# Nanobody mutations against Mycoplasmatota thioredoxin

Target, thioredoxin from Mycoplasmatota: MTVINSSQEFKKTLEENERVLVDFYADWCGPCKMMAPLFEQASKEVTGVTFAKLNVDVVAEVAQEFQIFSIPTTIAFLKGKMVGQPTPGFMPKEQIIKLANTLKSE

Starting nanobody, numbered sequentially rather than by an antibody scheme: QVQLQESGGGLVQPGGSLRLSCAASGLTSDLYLMSWYRQAPGKERELVATTDNRSDYIQYADSVKGRFTISRDNAKNTVSLQMNSLKPEDTAVYYCNLNELEDSTVDDYWGQGTQVTVSS

All structures were generated by a model, and the binding effects were predicted from those interfaces rather than measured.

## Trial 1: Q59N/V106F

In the starting design, the first baseline, binder Q59 (CDR2) touched target G89 and hydrogen-bonded to the F90 backbone. Binder V106 (CDR3) rested against the target's helical M34, P37 and L38.

Q59N/V106F was predicted to weaken binding greatly and was discarded. No reliable pose emerged. The shorter asparagine may have missed the backbone, or phenylalanine may have crowded the helix.

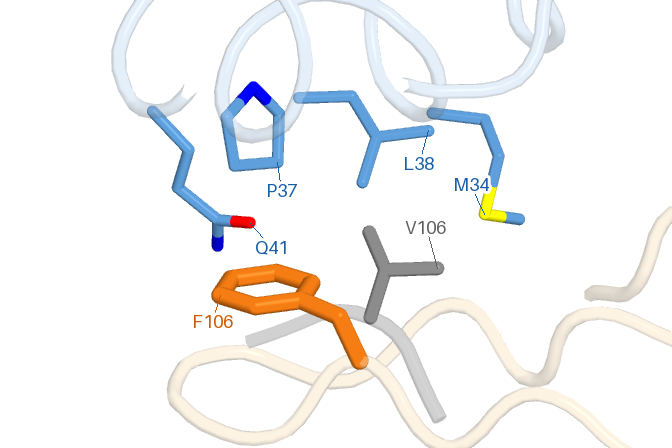
V106F overlaid on the baseline pose near target M34, P37, L38 and Q41, with the old side chain gray, the new one orange and target residues blue. The close-ups each come from a single predicted structure, whose polar contacts are dashed; the text goes by what most predictions agree on, which may be fewer bonds.

## Trial 2: L33S/E100F

Binder L33 (CDR1) sat against target P31, M34 and F90, while E100 (CDR3) only grazed M34.

The variant was dropped, with far worse predicted binding. The model could not place it confidently. A small, polar serine probably left that hydrophobic patch uncovered, though E100F may also have contributed.

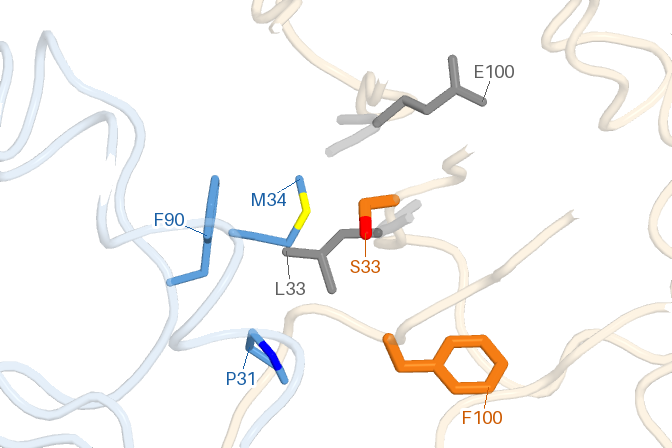
L33S/E100F with target P31, M34 and F90.

## Trial 3: S29G/D56R

Neither binder S29 (CDR1) nor D56 (CDR2) had a consistent contact with the target.

Against the baseline, the variant was predicted to bind about the same, and it was not adopted. Both new residues stayed off the interface, which may explain why even a charge reversal mattered little.

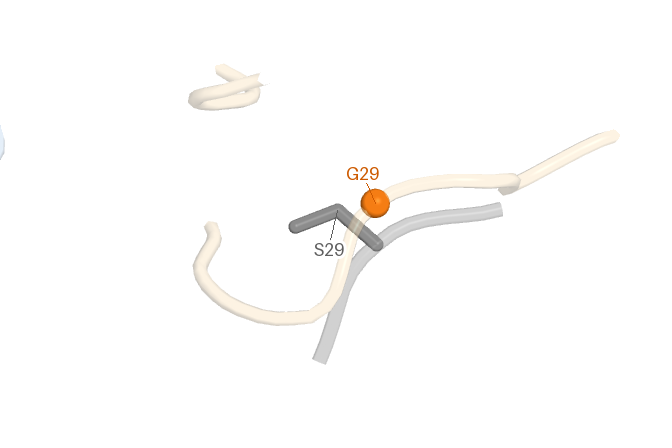
S29G, with no target residue close enough to draw.

## Trial 4: Y32N/N99L

Binder Y32 (CDR1) brushed target M34, and N99 (CDR3) lay against M34 and F90.

Y32N/N99L strengthened predicted binding greatly and became the baseline. N32 still only brushed M34, L99 kept both partners, and binder Y57 gained packing against target F90. Leucine probably suited the nonpolar methionine and phenylalanine better than an amide that is costly to strip of water, but the two mutations were not separated.

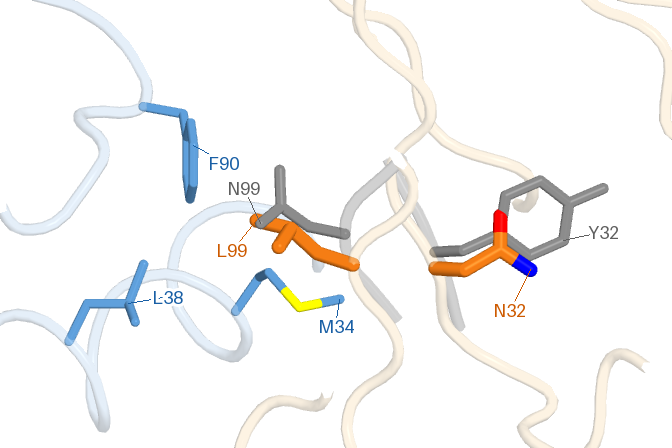
N99L and Y32N with target M34, L38 and F90.

## Trial 5: L31F/L33F

In the new baseline, binder L31 (CDR1) contacted target G30, K33 and M34, and L33 contacted M34 and F90.

This variant was rejected, as it was expected to bind far worse. Its pose was uncertain. One ring, or the two together, may have been too bulky for the space the leucines had filled.

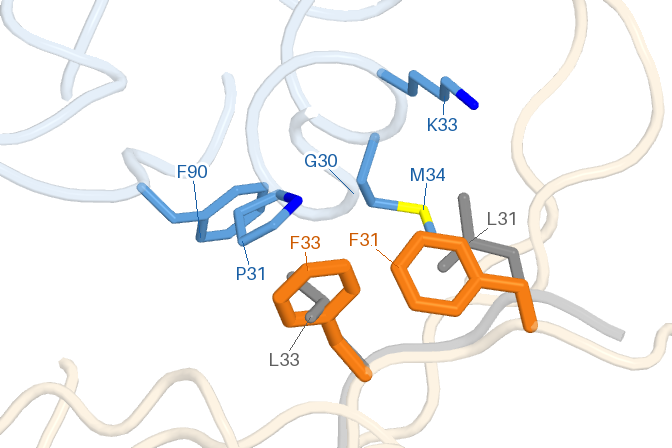
L31F/L33F overlaid on the baseline pose near target G30, P31, K33, M34 and F90.

## Trial 6: L33W

Binder L33, nestled against target M34 and F90, was replaced alone by tryptophan.

Compared with the baseline, predicted binding was far weaker, so leucine stayed. No dependable pose was found. The large, rigid indole probably did not fit, suggesting that hydrophobicity alone was insufficient here.

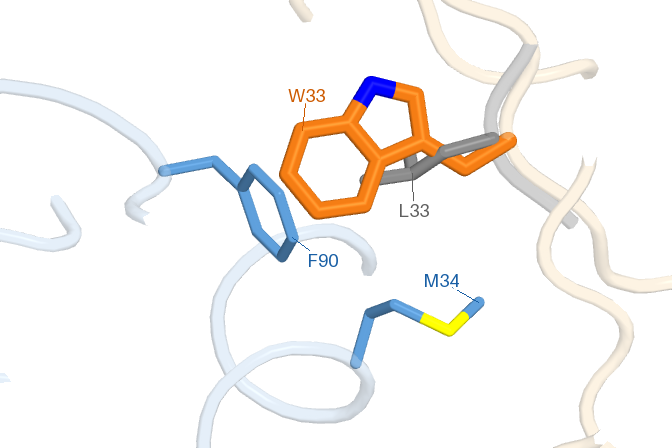
L33W overlaid on the baseline pose beside target M34 and F90.

## Trial 7: L99V/T105Y

Binder L99 bridged target M34 and F90, while T105 (CDR3) made only glancing contact with P37.

L99V/T105Y sharply weakened predicted binding and was set aside. The model settled on no convincing arrangement. Valine may have been too short to span both partners, and the added bulk of tyrosine was another possible cause.

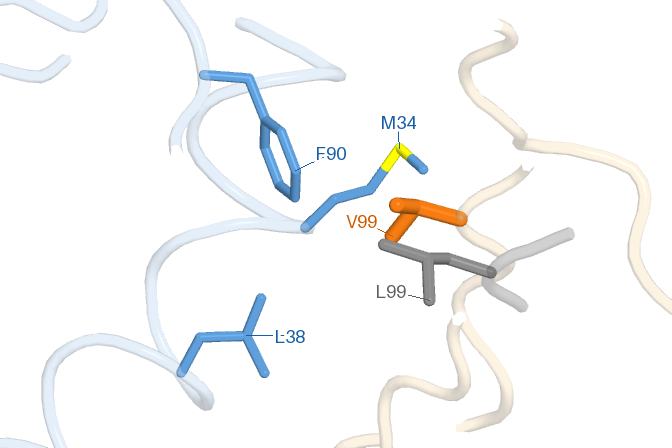
L99V with target M34, L38 and F90.

## Trial 8: E100F/L101F

Binder E100 skimmed target M34, and L101 (CDR3) lay against K33 and M34.

The variant was dropped for much poorer computed binding. F100 still only skimmed M34, while F101 kept K33 but lost M34. The ring at 101 may have fitted the methionine less well than leucine, although E100F, present in both this variant and trial 2, could also have been harmful.

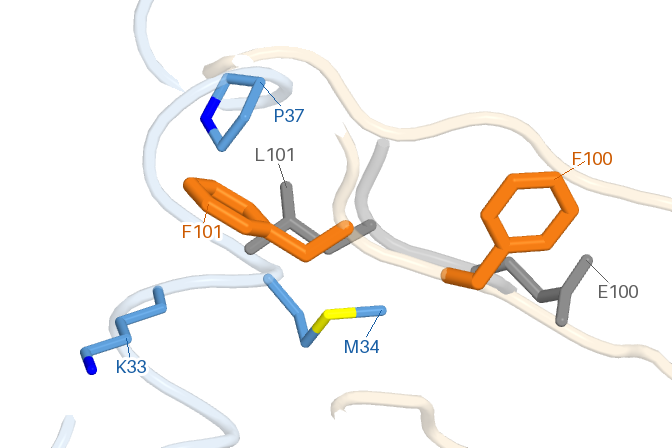
L101F and E100F with target K33, M34 and P37.

## Trial 9: L31W/D52N

Binder L31 touched target G30, K33 and M34, and D52 (CDR2) lay at the fringe of P31.

Relative to the baseline, the variant was predicted to bind far more weakly and was not kept. It had no trustworthy pose. Tryptophan may have been oversized for this spot, but an effect of removing the aspartate's charge could not be excluded.

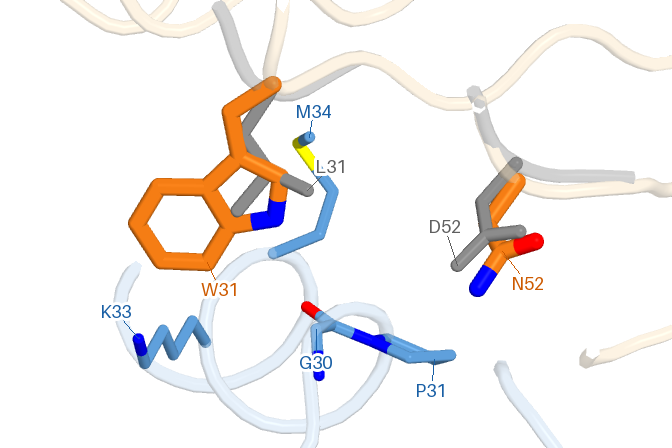
L31W/D52N overlaid on the baseline pose near target G30, P31, K33 and M34.

## Trial 10: L31Y

Binder L31, beside target G30, K33 and M34, was changed alone to tyrosine.

L31Y strengthened predicted binding and joined the baseline. Y31 retained G30 and M34 but gave up K33, so the gain did not come from reaching more residues. Its flat ring may have lain well against the backbone exposed at glycine. This also pointed to L33F as the likelier problem in trial 5.

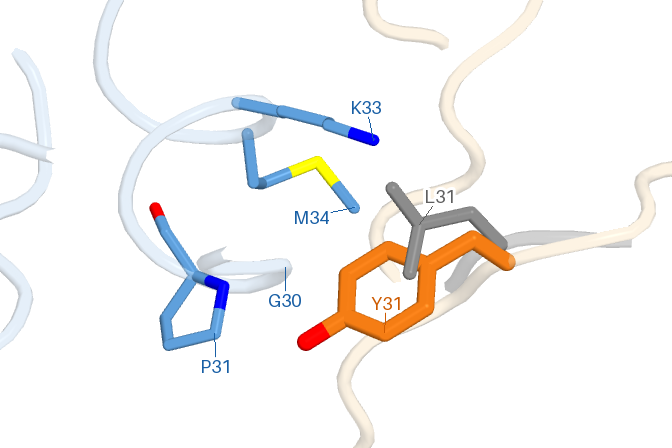
L31Y with target G30, P31, K33 and M34.

## Trial 11: S29A/D108E

Binder S29 and D108 (CDR3) both lacked any lasting contact with the target.

The variant was a keeper, with better predicted binding, and became the baseline. A29 and E108 made no stable target contacts either, so the contacts did not explain the gain, and neither mutation could be credited alone.

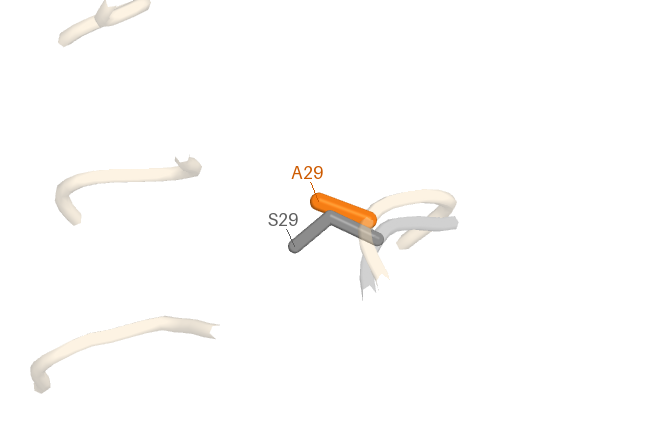
S29A, with no target residue near enough to show.

## Trial 12: Y57R/S104N

Binder Y57 (CDR2) leaned on target P31 and F90 and hydrogen-bonded to the F90 backbone. S104 (CDR3) grazed P37.

Set against the baseline, the variant had far weaker predicted binding and was discarded. Its placement was unresolved. Arginine can donate hydrogen bonds, but a flexible, charged chain was probably a poor substitute for a ring against proline and phenylalanine. S104N was not tested separately.

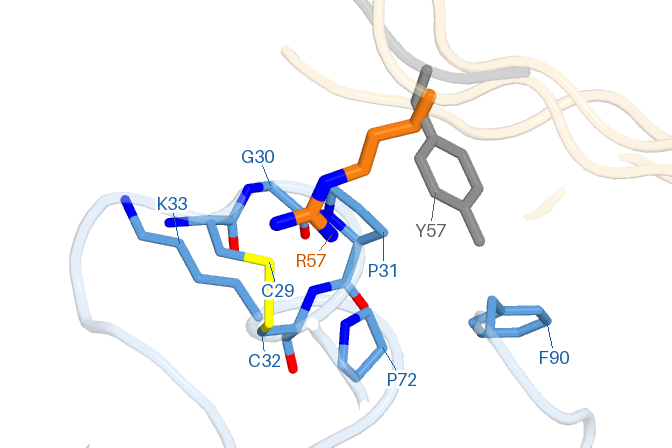
Y57R overlaid on the baseline pose, with nearby target residues including P31, C32, P72 and F90.

## Trial 13: L101I/V106L

Binder L101 contacted target K33 and M34, and V106 covered M34, P37 and L38.

L101I/V106L weakened predicted binding and was not retained. I101 held M34 but lost K33, while L106 reached the same partners as valine. As in trial 8, replacing L101 coincided with losing one partner, suggesting that leucine's shape served both, although V106L may have shared the blame.

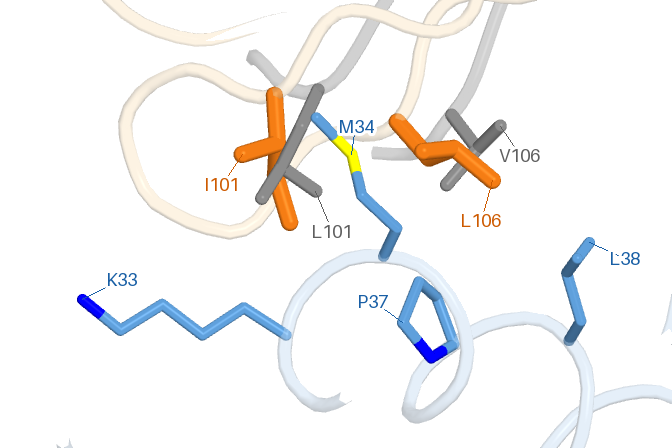
V106L and L101I with target K33, M34, P37 and L38.

## Trial 14: L99V

Binder L99, in contact with target M34 and F90, was shortened to valine, this time alone.

The variant was dropped, with far worse predicted binding. V99 reached only M34, and binder Y57 also lost its packing against target F90. Leucine's extra length seemed to hold this hydrophobic cluster together. L99V alone could therefore have accounted for the loss in trial 7.

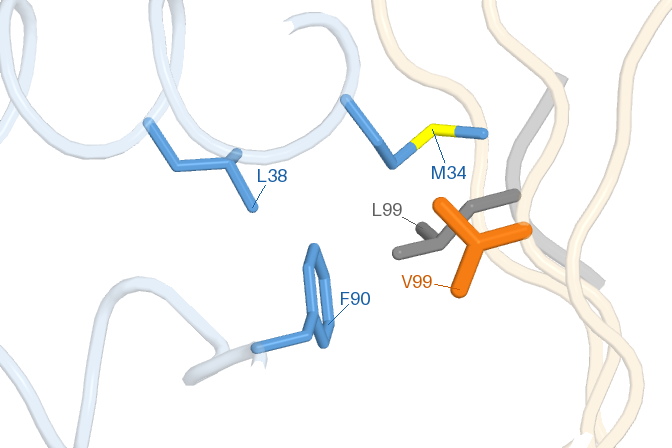
L99V beside target M34, L38 and F90.

## Trial 15: L33V

Binder L33 also spanned target M34 and F90, and received the same shortening.

Versus the baseline, the variant was expected to bind more weakly, so L33 remained. V33 kept M34 but lost F90. Binder Y31 gained a hydrogen bond to the target G30 backbone, which apparently did not make up for the missing hydrophobic contact.

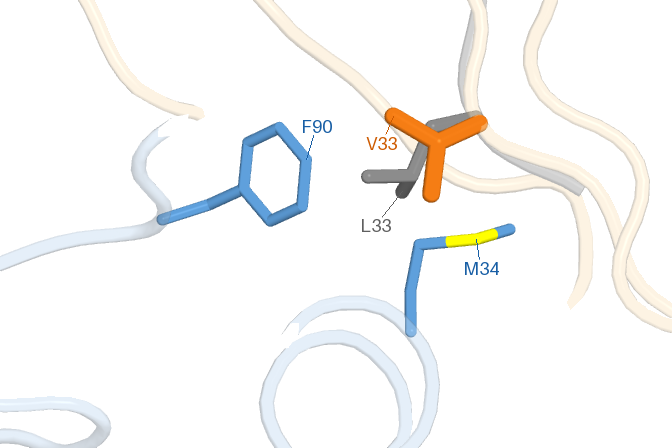
L33V beside target M34 and F90.

## Trial 16: Q59I/L99Y

Binder Q59 touched target G89 and F90 and hydrogen-bonded to the F90 backbone. L99 lay against M34 and F90.

Q59I/L99Y reduced predicted binding and was rejected. I59, whose side chain cannot hydrogen-bond, had no consistent target contact. Y99 kept both partners and added target L38. Binder Y31 gained target P31, while binder framework Y37 lost target P92. Losing the glutamine's bond may have outweighed the additions, or the larger tyrosine may have shifted the interface.

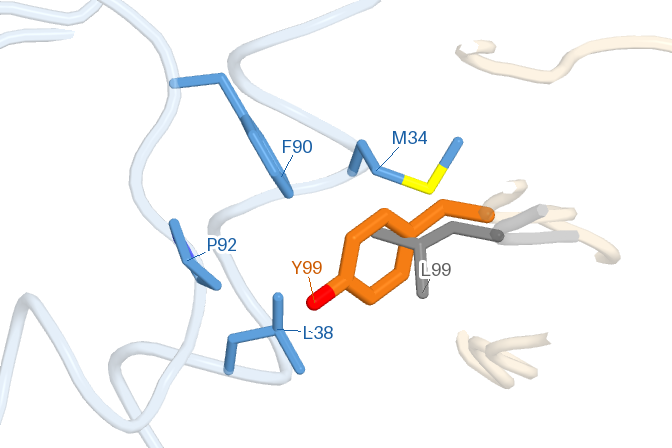
L99Y with target M34, L38, F90 and P92.

## Trial 17: Y31H/L33F

Binder Y31 rested against target G30 and M34, and L33 against M34 and F90.

The variant was a drop, with much worse modelled binding. No credible pose was obtained. Every variant with an aromatic residue at 33 had fared this way, making crowding there a likely cause and leaving the effect of histidine unknown.

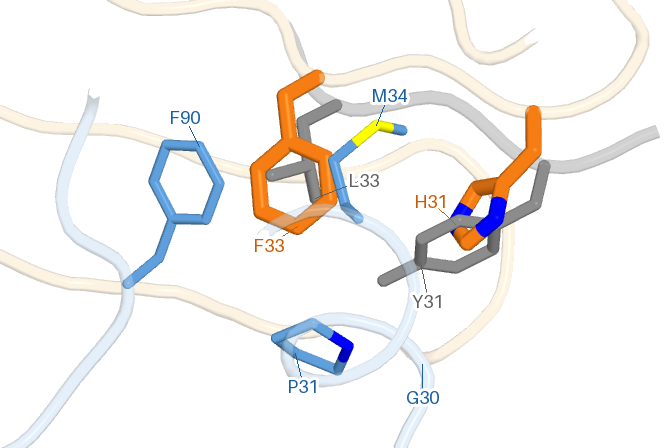
L33F and Y31H with target G30, P31, M34 and F90.

## Trial 18: L33I/S104T

Binder L33 contacted target M34 and F90, while S104 only brushed P37.

Next to the baseline, the variant was predicted to bind more weakly and was not adopted. I33 kept both partners and added target P31, and T104 still only brushed P37. The contacts did not explain the loss. Isoleucine's branch close to the backbone may have fitted less comfortably, but S104T could also have mattered.

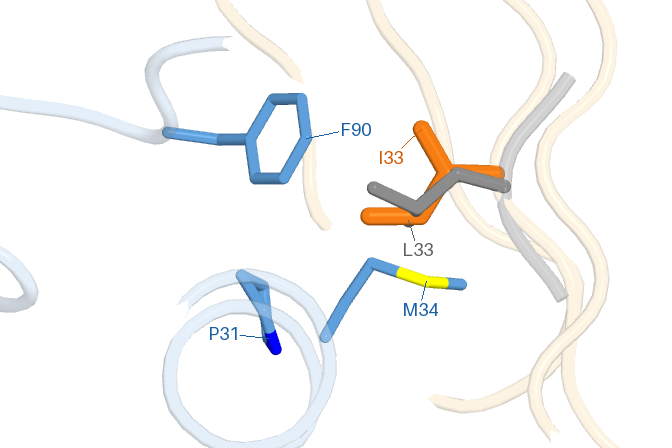
L33I with target P31, M34 and F90.

## The final design and what the target favored

The best design was the baseline from trial 11, carrying S29A/L31Y/Y32N/N99L/D108E. It had a confidently modelled interface and far better predicted binding than the start.

Final nanobody: QVQLQESGGGLVQPGGSLRLSCAASGLTADYNLMSWYRQAPGKERELVATTDNRSDYIQYADSVKGRFTISRDNAKNTVSLQMNSLKPEDTAVYYCNLLELEDSTVDEYWGQGTQVTVSS

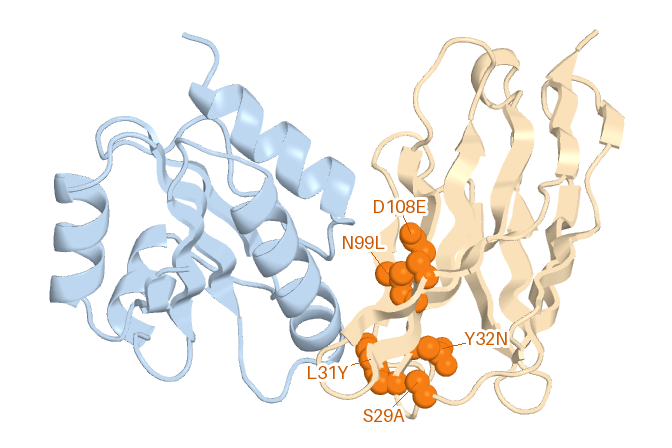
The final complex, with the target pale blue, the binder pale orange and side chains that differ from the start as orange spheres.

The predictions favored close hydrophobic packing around target M34, in a helix, and F90, in a loop. Leucines at binder 33 and 99 each reached both. Along the helix, the favored arrangement had tyrosine at binder 31 against target G30 and M34, leucine at 101 against K33 and M34, and compact valine at 106 against M34, P37 and L38.

At the target's loop, the predictions favored retaining binder Y57 and Q59, which combined packing with hydrogen bonds to the F90 backbone, although both were only changed alongside other mutations. In the binder framework, Y37 contacted target P92 and E44 formed a salt bridge with target K98; neither was varied.

The clearest changes to avoid were valine at binder 33 or 99 and tryptophan at 33. Paired mutations also argued, less directly, against serine, isoleucine or phenylalanine at 33 and against replacing L101. Overall, the predictions favored side chains of the right length and shape over added bulk or additional contacts.